# Editing an antibody Fv against a DUF2795 domain-containing protein

The target was a DUF2795 domain-containing protein, possibly just one domain of it.

Target sequence: MTREVKLNELTALLETATYPLSVETARAEFDDVRLVYADGSEPLATLLTRVNDEQFSSPDEAQSSIYSTIPVEGVGEPGQSEGEG

Starting Fv: VH: QVQLQQSGPRLVRPSQTLSLTCAISGDSISSLLILWSWIRQSPSRGLEWLGRTYLGRRWSNDYAVSVKSRITVNPDTSRNQFTLQLNSVTPEDTALYYCARSSLLLGLEPGGGFAYWGQGTLVTVSS VL: QSALTQPASVSGSPGQSITISCTGTSSDVEKIKYVNWYQQHPDKAPKVLLYEDSERPSGVSSRFSGSKSGNTASLTISGLQAEDQADYHCSSFLPGGQRVFGGGTKLTVL

A model of the two together, with the target as the first chain:
């Protein structure tokens, strides 16, 4: 069952998890979540494959990592598997 | 308390580059989920979104199809401002130009809408 | 030609209700989403009246309401007042990060 979560609700969602939270655990725990934002939506588990982190220390850290990934989703440069900051 | 202050020339010759600057106060140009746009308005075409710049893992842009071969929107993080450059202008580019701020957030006011606008700059393209 | 079609003008008398439509006109706008409405008085920047089809920002009168059915969004202004005389614009989102505005509607209060 898929649940849609608007971006303004993301913090409350992330607070339901126990921290430190590994990205792998986050993908499993939120595998039923689709994030919805003004320009579109995507599964949170899919978005989490693109974050640079191995784990999150807090809900705020997870939120910041997720937010920075949404605007640049899927864009990478040739020869660099992960984007440079 | 976010404010956008525009600057730039009001007269541009055909075939030259139109350049405008939007200075931001009360917010950071590097804020996540925030989109910094240029929009123009003319009697014949109404409001037209031209393009935007935004920061995710790196700086990115989206441009309107109608101008994407001629437009560049650049951030300047050290001055907390962003610029519009529109190349090879013609009289059809005469318009009132605005910068504007929006976000990707839904569920909160103003839900992706442009709540903050610059004061507007009327640019005339004429010999 | 705008991808969103609005009537060029509408008019009403004080106290009446009027409705302004905004319709997607191409396959690219077949499903308009999260429609914003803007009010623009002469010589001023547009101001958000409604967002996400029907939500009102703080400070916007409940006389302004929005709805959407199919590919047409509507702005309704009840109890028209002289200060409502302005231009009204709709806006929606398109794939690829594109934003689109309707052609605008001039409201005259007689």

The site combined target helices (including L7, N8, R50 and Y67 to I70), strands (K6, V36, Y37) and loops (including A38, D39 and P71 to E73). Binder residues are marked VH or VL, and unmarked residues belong to the target. Numbering runs sequentially along each chain.

All structures and effects on binding here were computational predictions, not measurements. Each mutant was compared with its parent, the best design at that point.

## 1. VH R57→Y

VH R57, in CDR-H2, hydrogen-bonded to the backbone of R50 and shared a main-chain bond with S68. The computed call for tyrosine was that binding went down. The model could not place the mutant confidently, so a need for arginine's reach was only a guess. The parent was kept.

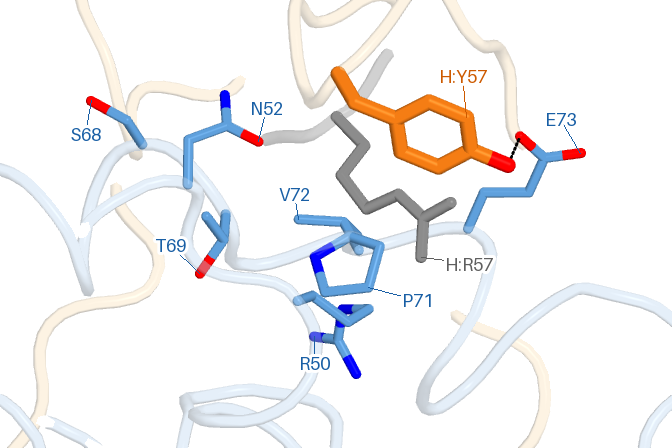
VH R57→Y near R50, S68 and T69, with the old side chain gray, the new one orange and target residues blue. The close-ups each come from a single predicted structure, whose polar contacts are dashed; the discussion ignores those that don't recur across predictions.

## 2. VH R57→H

Histidine replaced the same arginine, the partner of R50 and S68. Predicted binding deteriorated, and the edit was dropped. In a shifted pose, the main-chain bond to S68 survived but the bond to R50 disappeared, plausibly because histidine was too short.

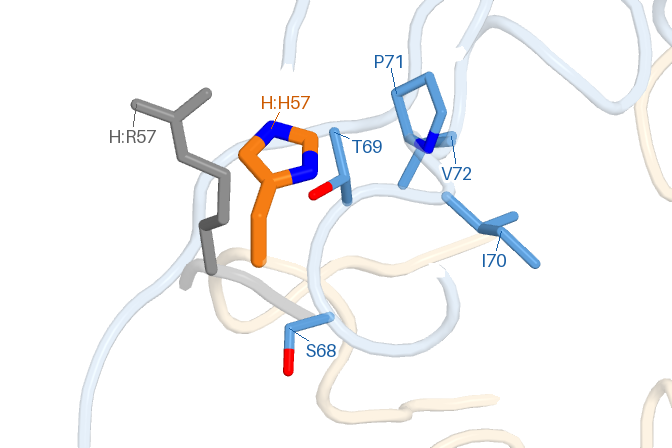
VH R57→H near S68, T69 and P71, with the parent laid onto the new pose.

## 3. VH L33→F, VH G107→V and VH G112→N

VH L33 in CDR-H1 lay against L7 and Y67. In CDR-H3, the backbone of VH G107 bonded to N8, and VH G112 grazed A38. Together the edits were predicted to make the binder far less potent, and were discarded. No reliable pose emerged. All three added bulk, so crowding was possible, but none could be blamed alone.

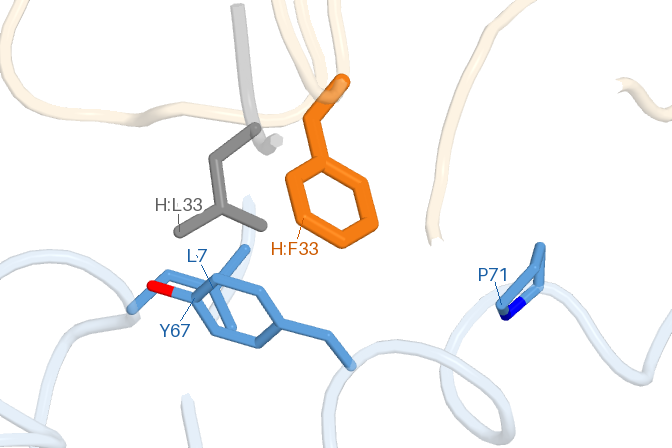
VH L33→F beside L7, Y67 and P71.

## 4. VH L104→I

VH L104, in CDR-H3, rested on Y37 and paired its backbone with that of A38. Per the model, isoleucine probably impaired recognition, so leucine stayed. The mutant's placement was uncertain. Isoleucine branches closer to the main chain, which might have disturbed the pairing.

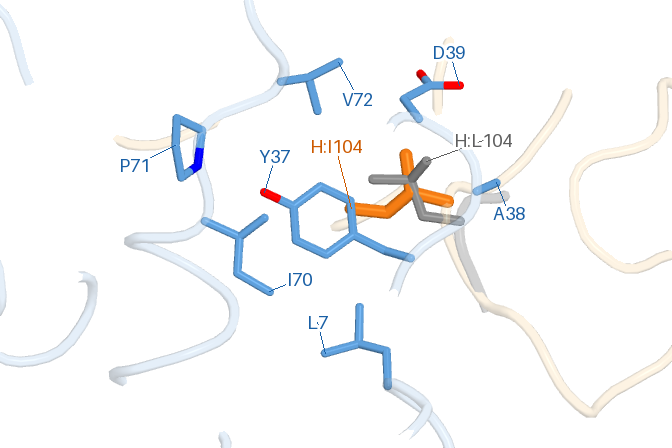
VH L104→I near Y37, A38 and I70.

## 5. VH Y54→F

VH Y54, in CDR-H2, leaned on P71. With phenylalanine present, the binder's hold was expected to stay about the same. The ring still met P71, suggesting that the hydroxyl added little. The parent was retained.

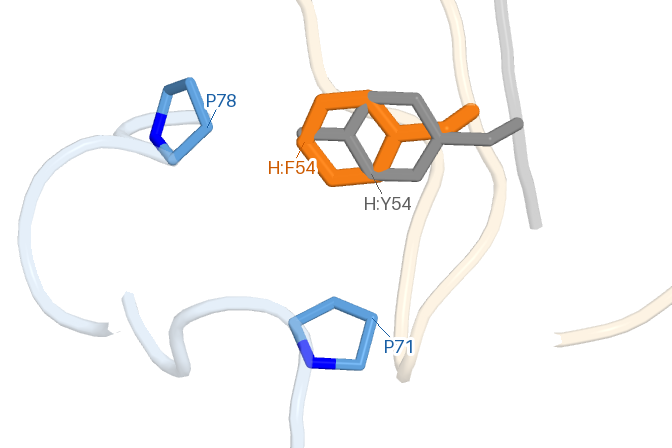
VH Y54→F with P71 and P78.

## 6. VH L104→M

Methionine replaced the leucine that met Y37 and A38. The model's call was that binding stayed roughly flat, and the edit was not adopted. The pose moved, keeping both contacts and adding one with I70. A flexible, nonpolar chain apparently served about as well as leucine.

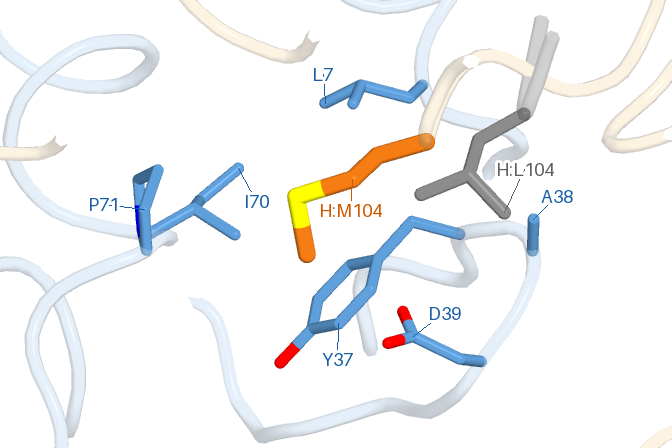
VH L104→M among Y37, A38 and I70.

## 7. VH L33→I, VL G96→S and VL G97→R

VH L33 contacted L7 and Y67. In CDR-L3, VL G96 had no consistent partner and VL G97 brushed D39. Predicted binding improved greatly, and this mutant became the parent.

The pose shifted, bringing VH L104 against I70. VH I33 kept the leucine's partners, VL S96 remained unengaged, and VL R97 only skimmed D39 and P71. Better seating or a positive charge near acidic D39 may have helped, but these modest changes did not single out any edit.

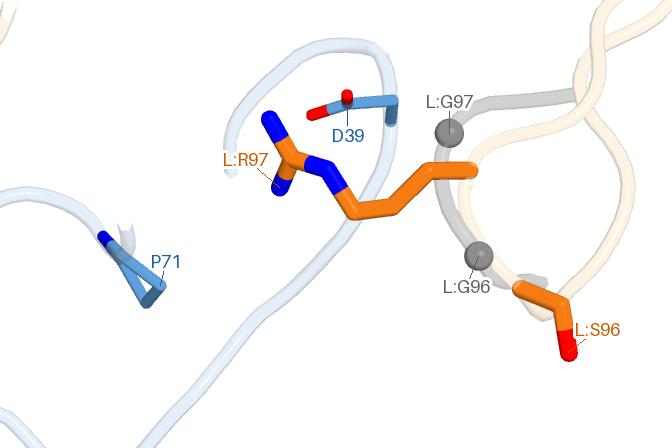
VL G97→R and VL G96→S near D39 and P71, with the previous parent laid onto the new pose.

## 8. VL E52→D

VL E52, in CDR-L2, formed a salt bridge with K6. Aspartate was predicted to render the binder less potent, so glutamate stayed. The pose moved and the bridge vanished. With the charge unchanged, the likely problem was a side chain one methylene too short.

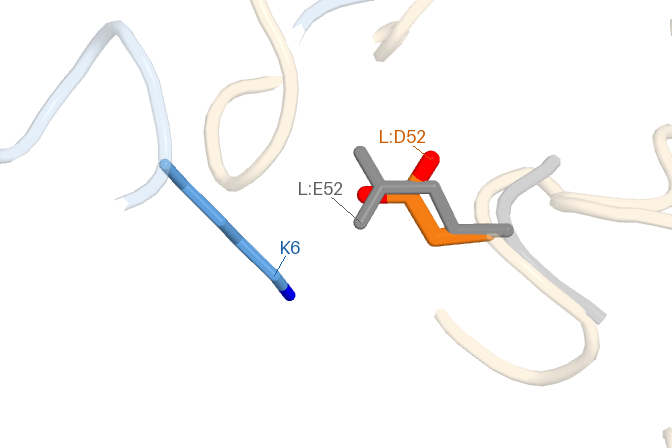
VL E52→D with K6.

## 9. VH R58→K

VH R58, in CDR-H2, lay against G83 near the target's C-terminal end. According to the model, lysine probably left recognition intact. It found no lasting partner, suggesting that the G83 contact mattered little. The parent was unchanged.

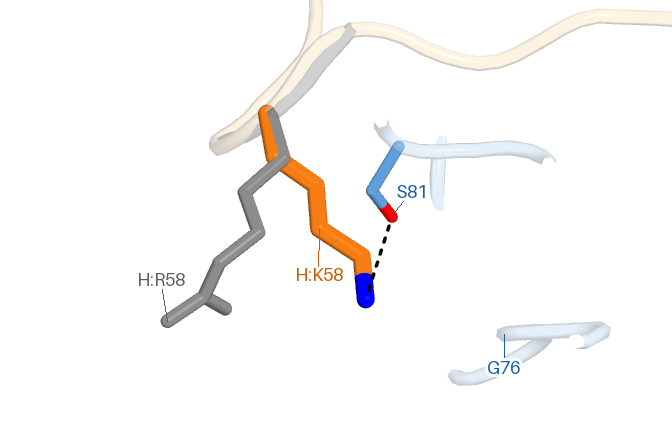
VH R58→K with G76 and S81, with the parent laid onto the new pose.

## 10. VH G56→Q, VH R58→Y and VH L105→D

In CDR-H2, VH G56 grazed S68 and V72 while VH R58 met G83. VH L105, in CDR-H3, covered L7 and N8. With these edits, the hold was expected to loosen sharply, and none was kept. The model found no dependable arrangement. Putting a carboxylate against nonpolar L7 could have been costly, though the other edits were not ruled out.

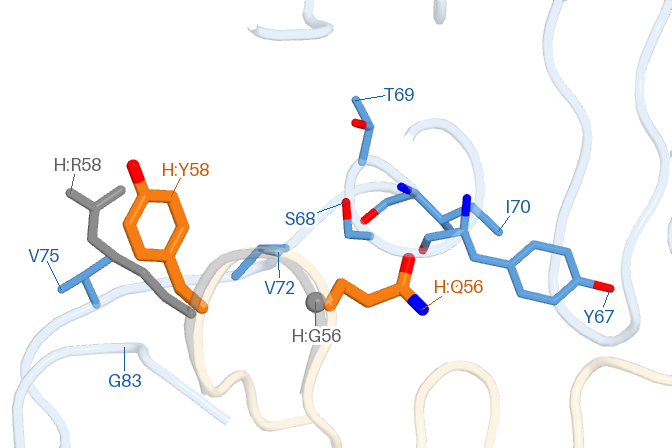
VH G56→Q and VH R58→Y near S68, V72 and G83, with the mutant laid onto the parent's pose.

## 11. VH G56→D

Aspartate alone replaced the glycine that lightly touched S68 and V72. The computed call was a steep drop in binding, so glycine stayed.

VH D56 rested on P71, while VL R97 gained a hydrogen bond to the V72 backbone and contact with E73. These gains did not explain the loss. Perhaps the turn needed glycine's flexibility, or a negative charge suited this spot poorly.

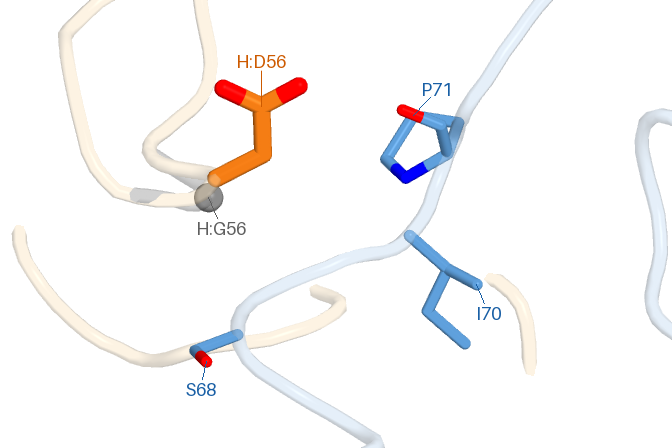
VH G56→D near S68, I70 and P71, with the parent laid onto the new pose.

## 12. VH G112→F

VH G112 made only glancing contact with A38. Modelled binding deteriorated greatly with phenylalanine, and the edit was discarded. The ring pressed on A38 in a shifted pose, and VH D62 no longer sat near the like-charged D39. Any relief from that repulsion was probably outweighed by added bulk or lost flexibility in CDR-H3.

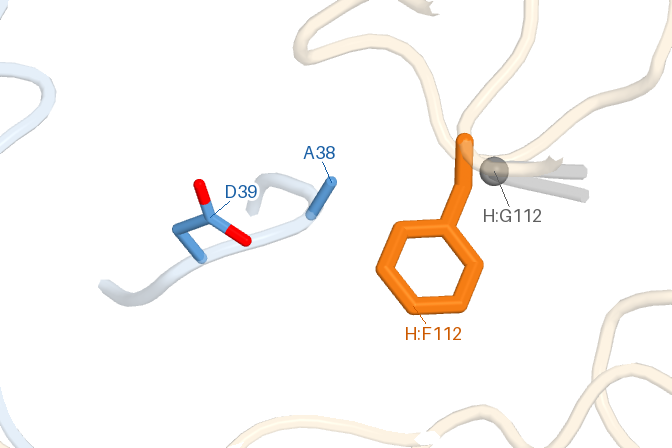
VH G112→F beside A38 and D39.

## 13. VH L32→V, VH W59→R and VH L104→F

VH L32 in CDR-H1 sat on Y67 and S68, and VH W59 in CDR-H2 brushed G83 and E84. VH L104 engaged Y37, A38 and I70. The combination was predicted to leave the binder far less potent, and the parent stood.

VH V32 kept its partners, while VH R59 had no stable ones. VH F104 added D39 and P71 to the leucine's contacts, but VH I33 lost L7. The nonpolar surfaces may have fitted less well, though the edits' roles could not be separated here.

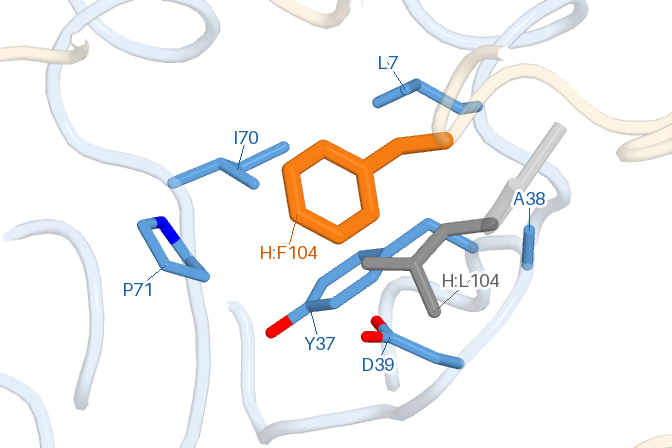
VH L104→F among L7, Y37, D39, I70 and P71.

## 14. VH L104→F

This mutant changed only the leucine that engaged Y37, A38 and I70. Per the model, phenylalanine probably impaired recognition, and it was not kept.

In a shifted pose, the residue retained Y37 and A38 and reached D39 and P71, but lost I70. VL R97 gained a bond to the V72 backbone. The ring probably fitted less well than leucine or methionine. The larger loss in mutant 13 suggested that its other edits had added a penalty.

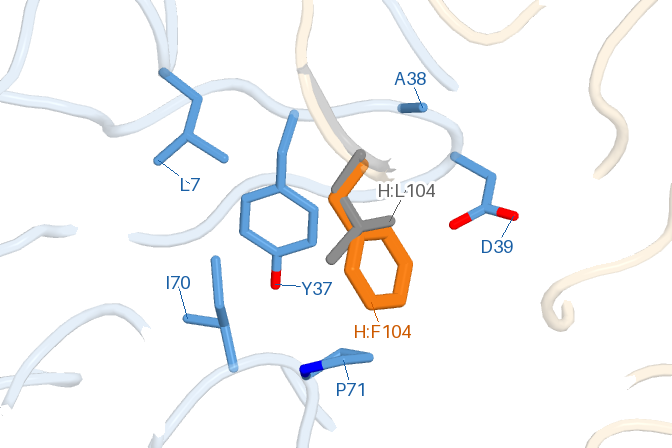
VH L104→F near Y37, A38, I70 and P71, with the parent laid onto the new pose.

## 15. VH L32→F, VH I33→L and VH R57→L

VH L32 touched Y67 and S68, VH I33 touched L7 and Y67, and VH R57 now hydrogen-bonded with S68 and T69. With all three replaced, the hold was expected to loosen greatly, so the parent remained. No trustworthy pose was available. The loss agreed with the earlier replacements of VH R57, but either CDR-H1 edit could have contributed.

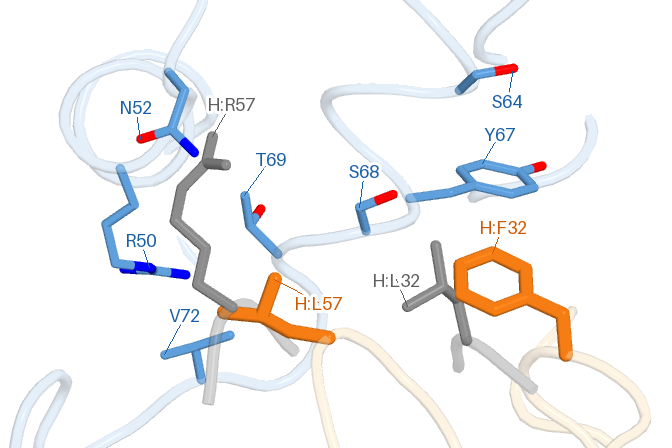
VH R57→L and VH L32→F near R50, Y67, S68 and T69.

## 16. VL P95→E

VL P95, in CDR-L3, had no persistent contact with the target. The model's call for glutamate was that binding went up, and this mutant became the parent.

VL E95 had no regular partner either, but VH D62 was no longer close to D39. Reduced repulsion or a more relaxed loop might have helped indirectly. That separation had also occurred in mutant 12, so it did not guarantee a gain.

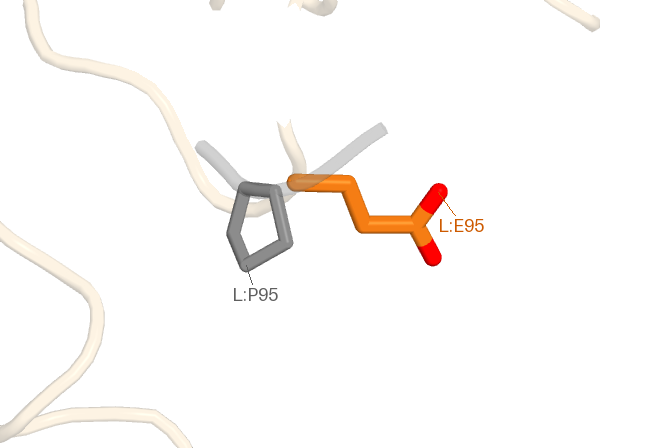
VL P95→E, with the previous parent laid onto the new pose and no target residue close enough to draw.

## 17. VH L35→R, VH R58→T and VL R99→K

VH L35 in CDR-H1 and VL R99 in CDR-L3 both skimmed D39, while VH R58 now lay against E82. Predicted binding remained comparable, and the edits were not carried forward. VH R35 just reached I70, and the other two made no sustained contact. These positions seemed peripheral, although opposing effects could have cancelled.

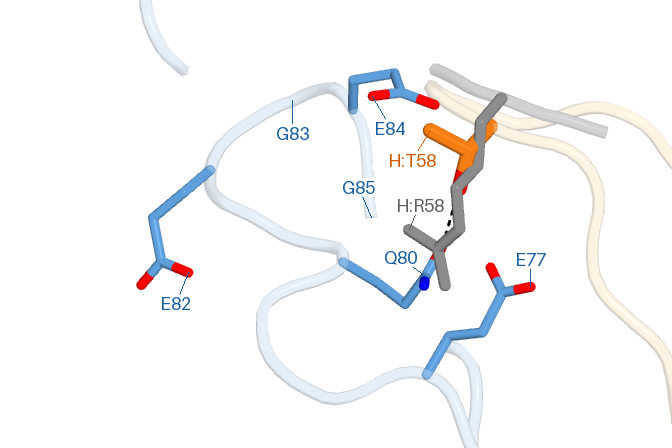
VH R58→T near E82, G83 and E84.

## 18. VH Y54→L

Leucine replaced the tyrosine resting on P71. The edit was predicted to make the binder more potent, and was kept. VH L54 still met P71, while the pose shifted and VL R97 formed a salt bridge with D39. Since phenylalanine had changed little, the likely benefit was a smaller nonpolar side chain letting the Fv settle differently.

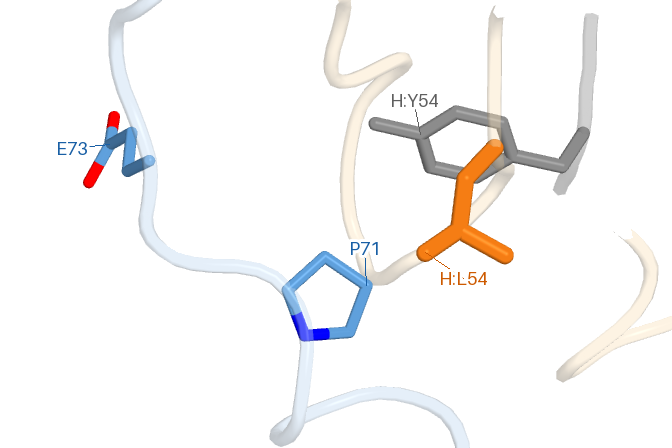
VH Y54→L with P71 and E73.

## The final design and the target's preferences

Mutant 18 was the best design overall, with a confidently modelled interface and far better predicted binding than the start. It carried VH L33→I, VH Y54→L, VL P95→E, VL G96→S and VL G97→R.

Final Fv: VH: QVQLQQSGPRLVRPSQTLSLTCAISGDSISSLIILWSWIRQSPSRGLEWLGRTLLGRRWSNDYAVSVKSRITVNPDTSRNQFTLQLNSVTPEDTALYYCARSSLLLGLEPGGGFAYWGQGTLVTVSS VL: QSALTQPASVSGSPGQSITISCTGTSSDVEKIKYVNWYQQHPDKAPKVLLYEDSERPSGVSSRFSGSKSGNTASLTISGLQAEDQADYHCSSFLESRQRVFGGGTKLTVL

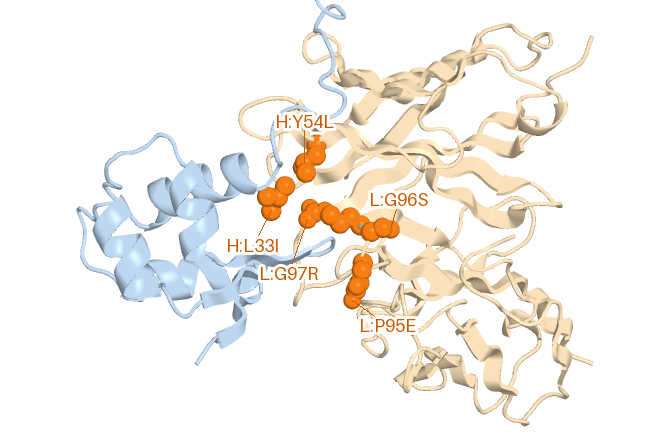
The final complex, with the target pale blue, the binder pale orange and side chains that differ from the start as orange spheres.

The predictions favored an aliphatic core. VH L32 and VH I33 covered the region around Y67, and VH L54 met P71, where leucine outdid both aromatic residues. VH position 104 suited leucine or methionine, lying against Y37 and I70 with its backbone paired to A38. VH L105, VH L106 and VH L108 extended the core over K6 to N8 and V36 to A38, though none was edited alone.

Around that core, they favored long charged side chains: VH R57 bonding with R50, S68 and T69, and VL E52 reaching K6. VL R97 paired with D39 beside the VL F93 contact, although neither contribution was isolated. VH R58 ended in a salt bridge with E73 but had tolerated replacement earlier.

The predictions argued against rings at VH 57, isoleucine or phenylalanine at VH 104, a shorter acid at VL 52, aspartate at VH 56 and phenylalanine at VH 112. They appeared to reward fit and reach, since extra contacts often came with weaker predicted binding.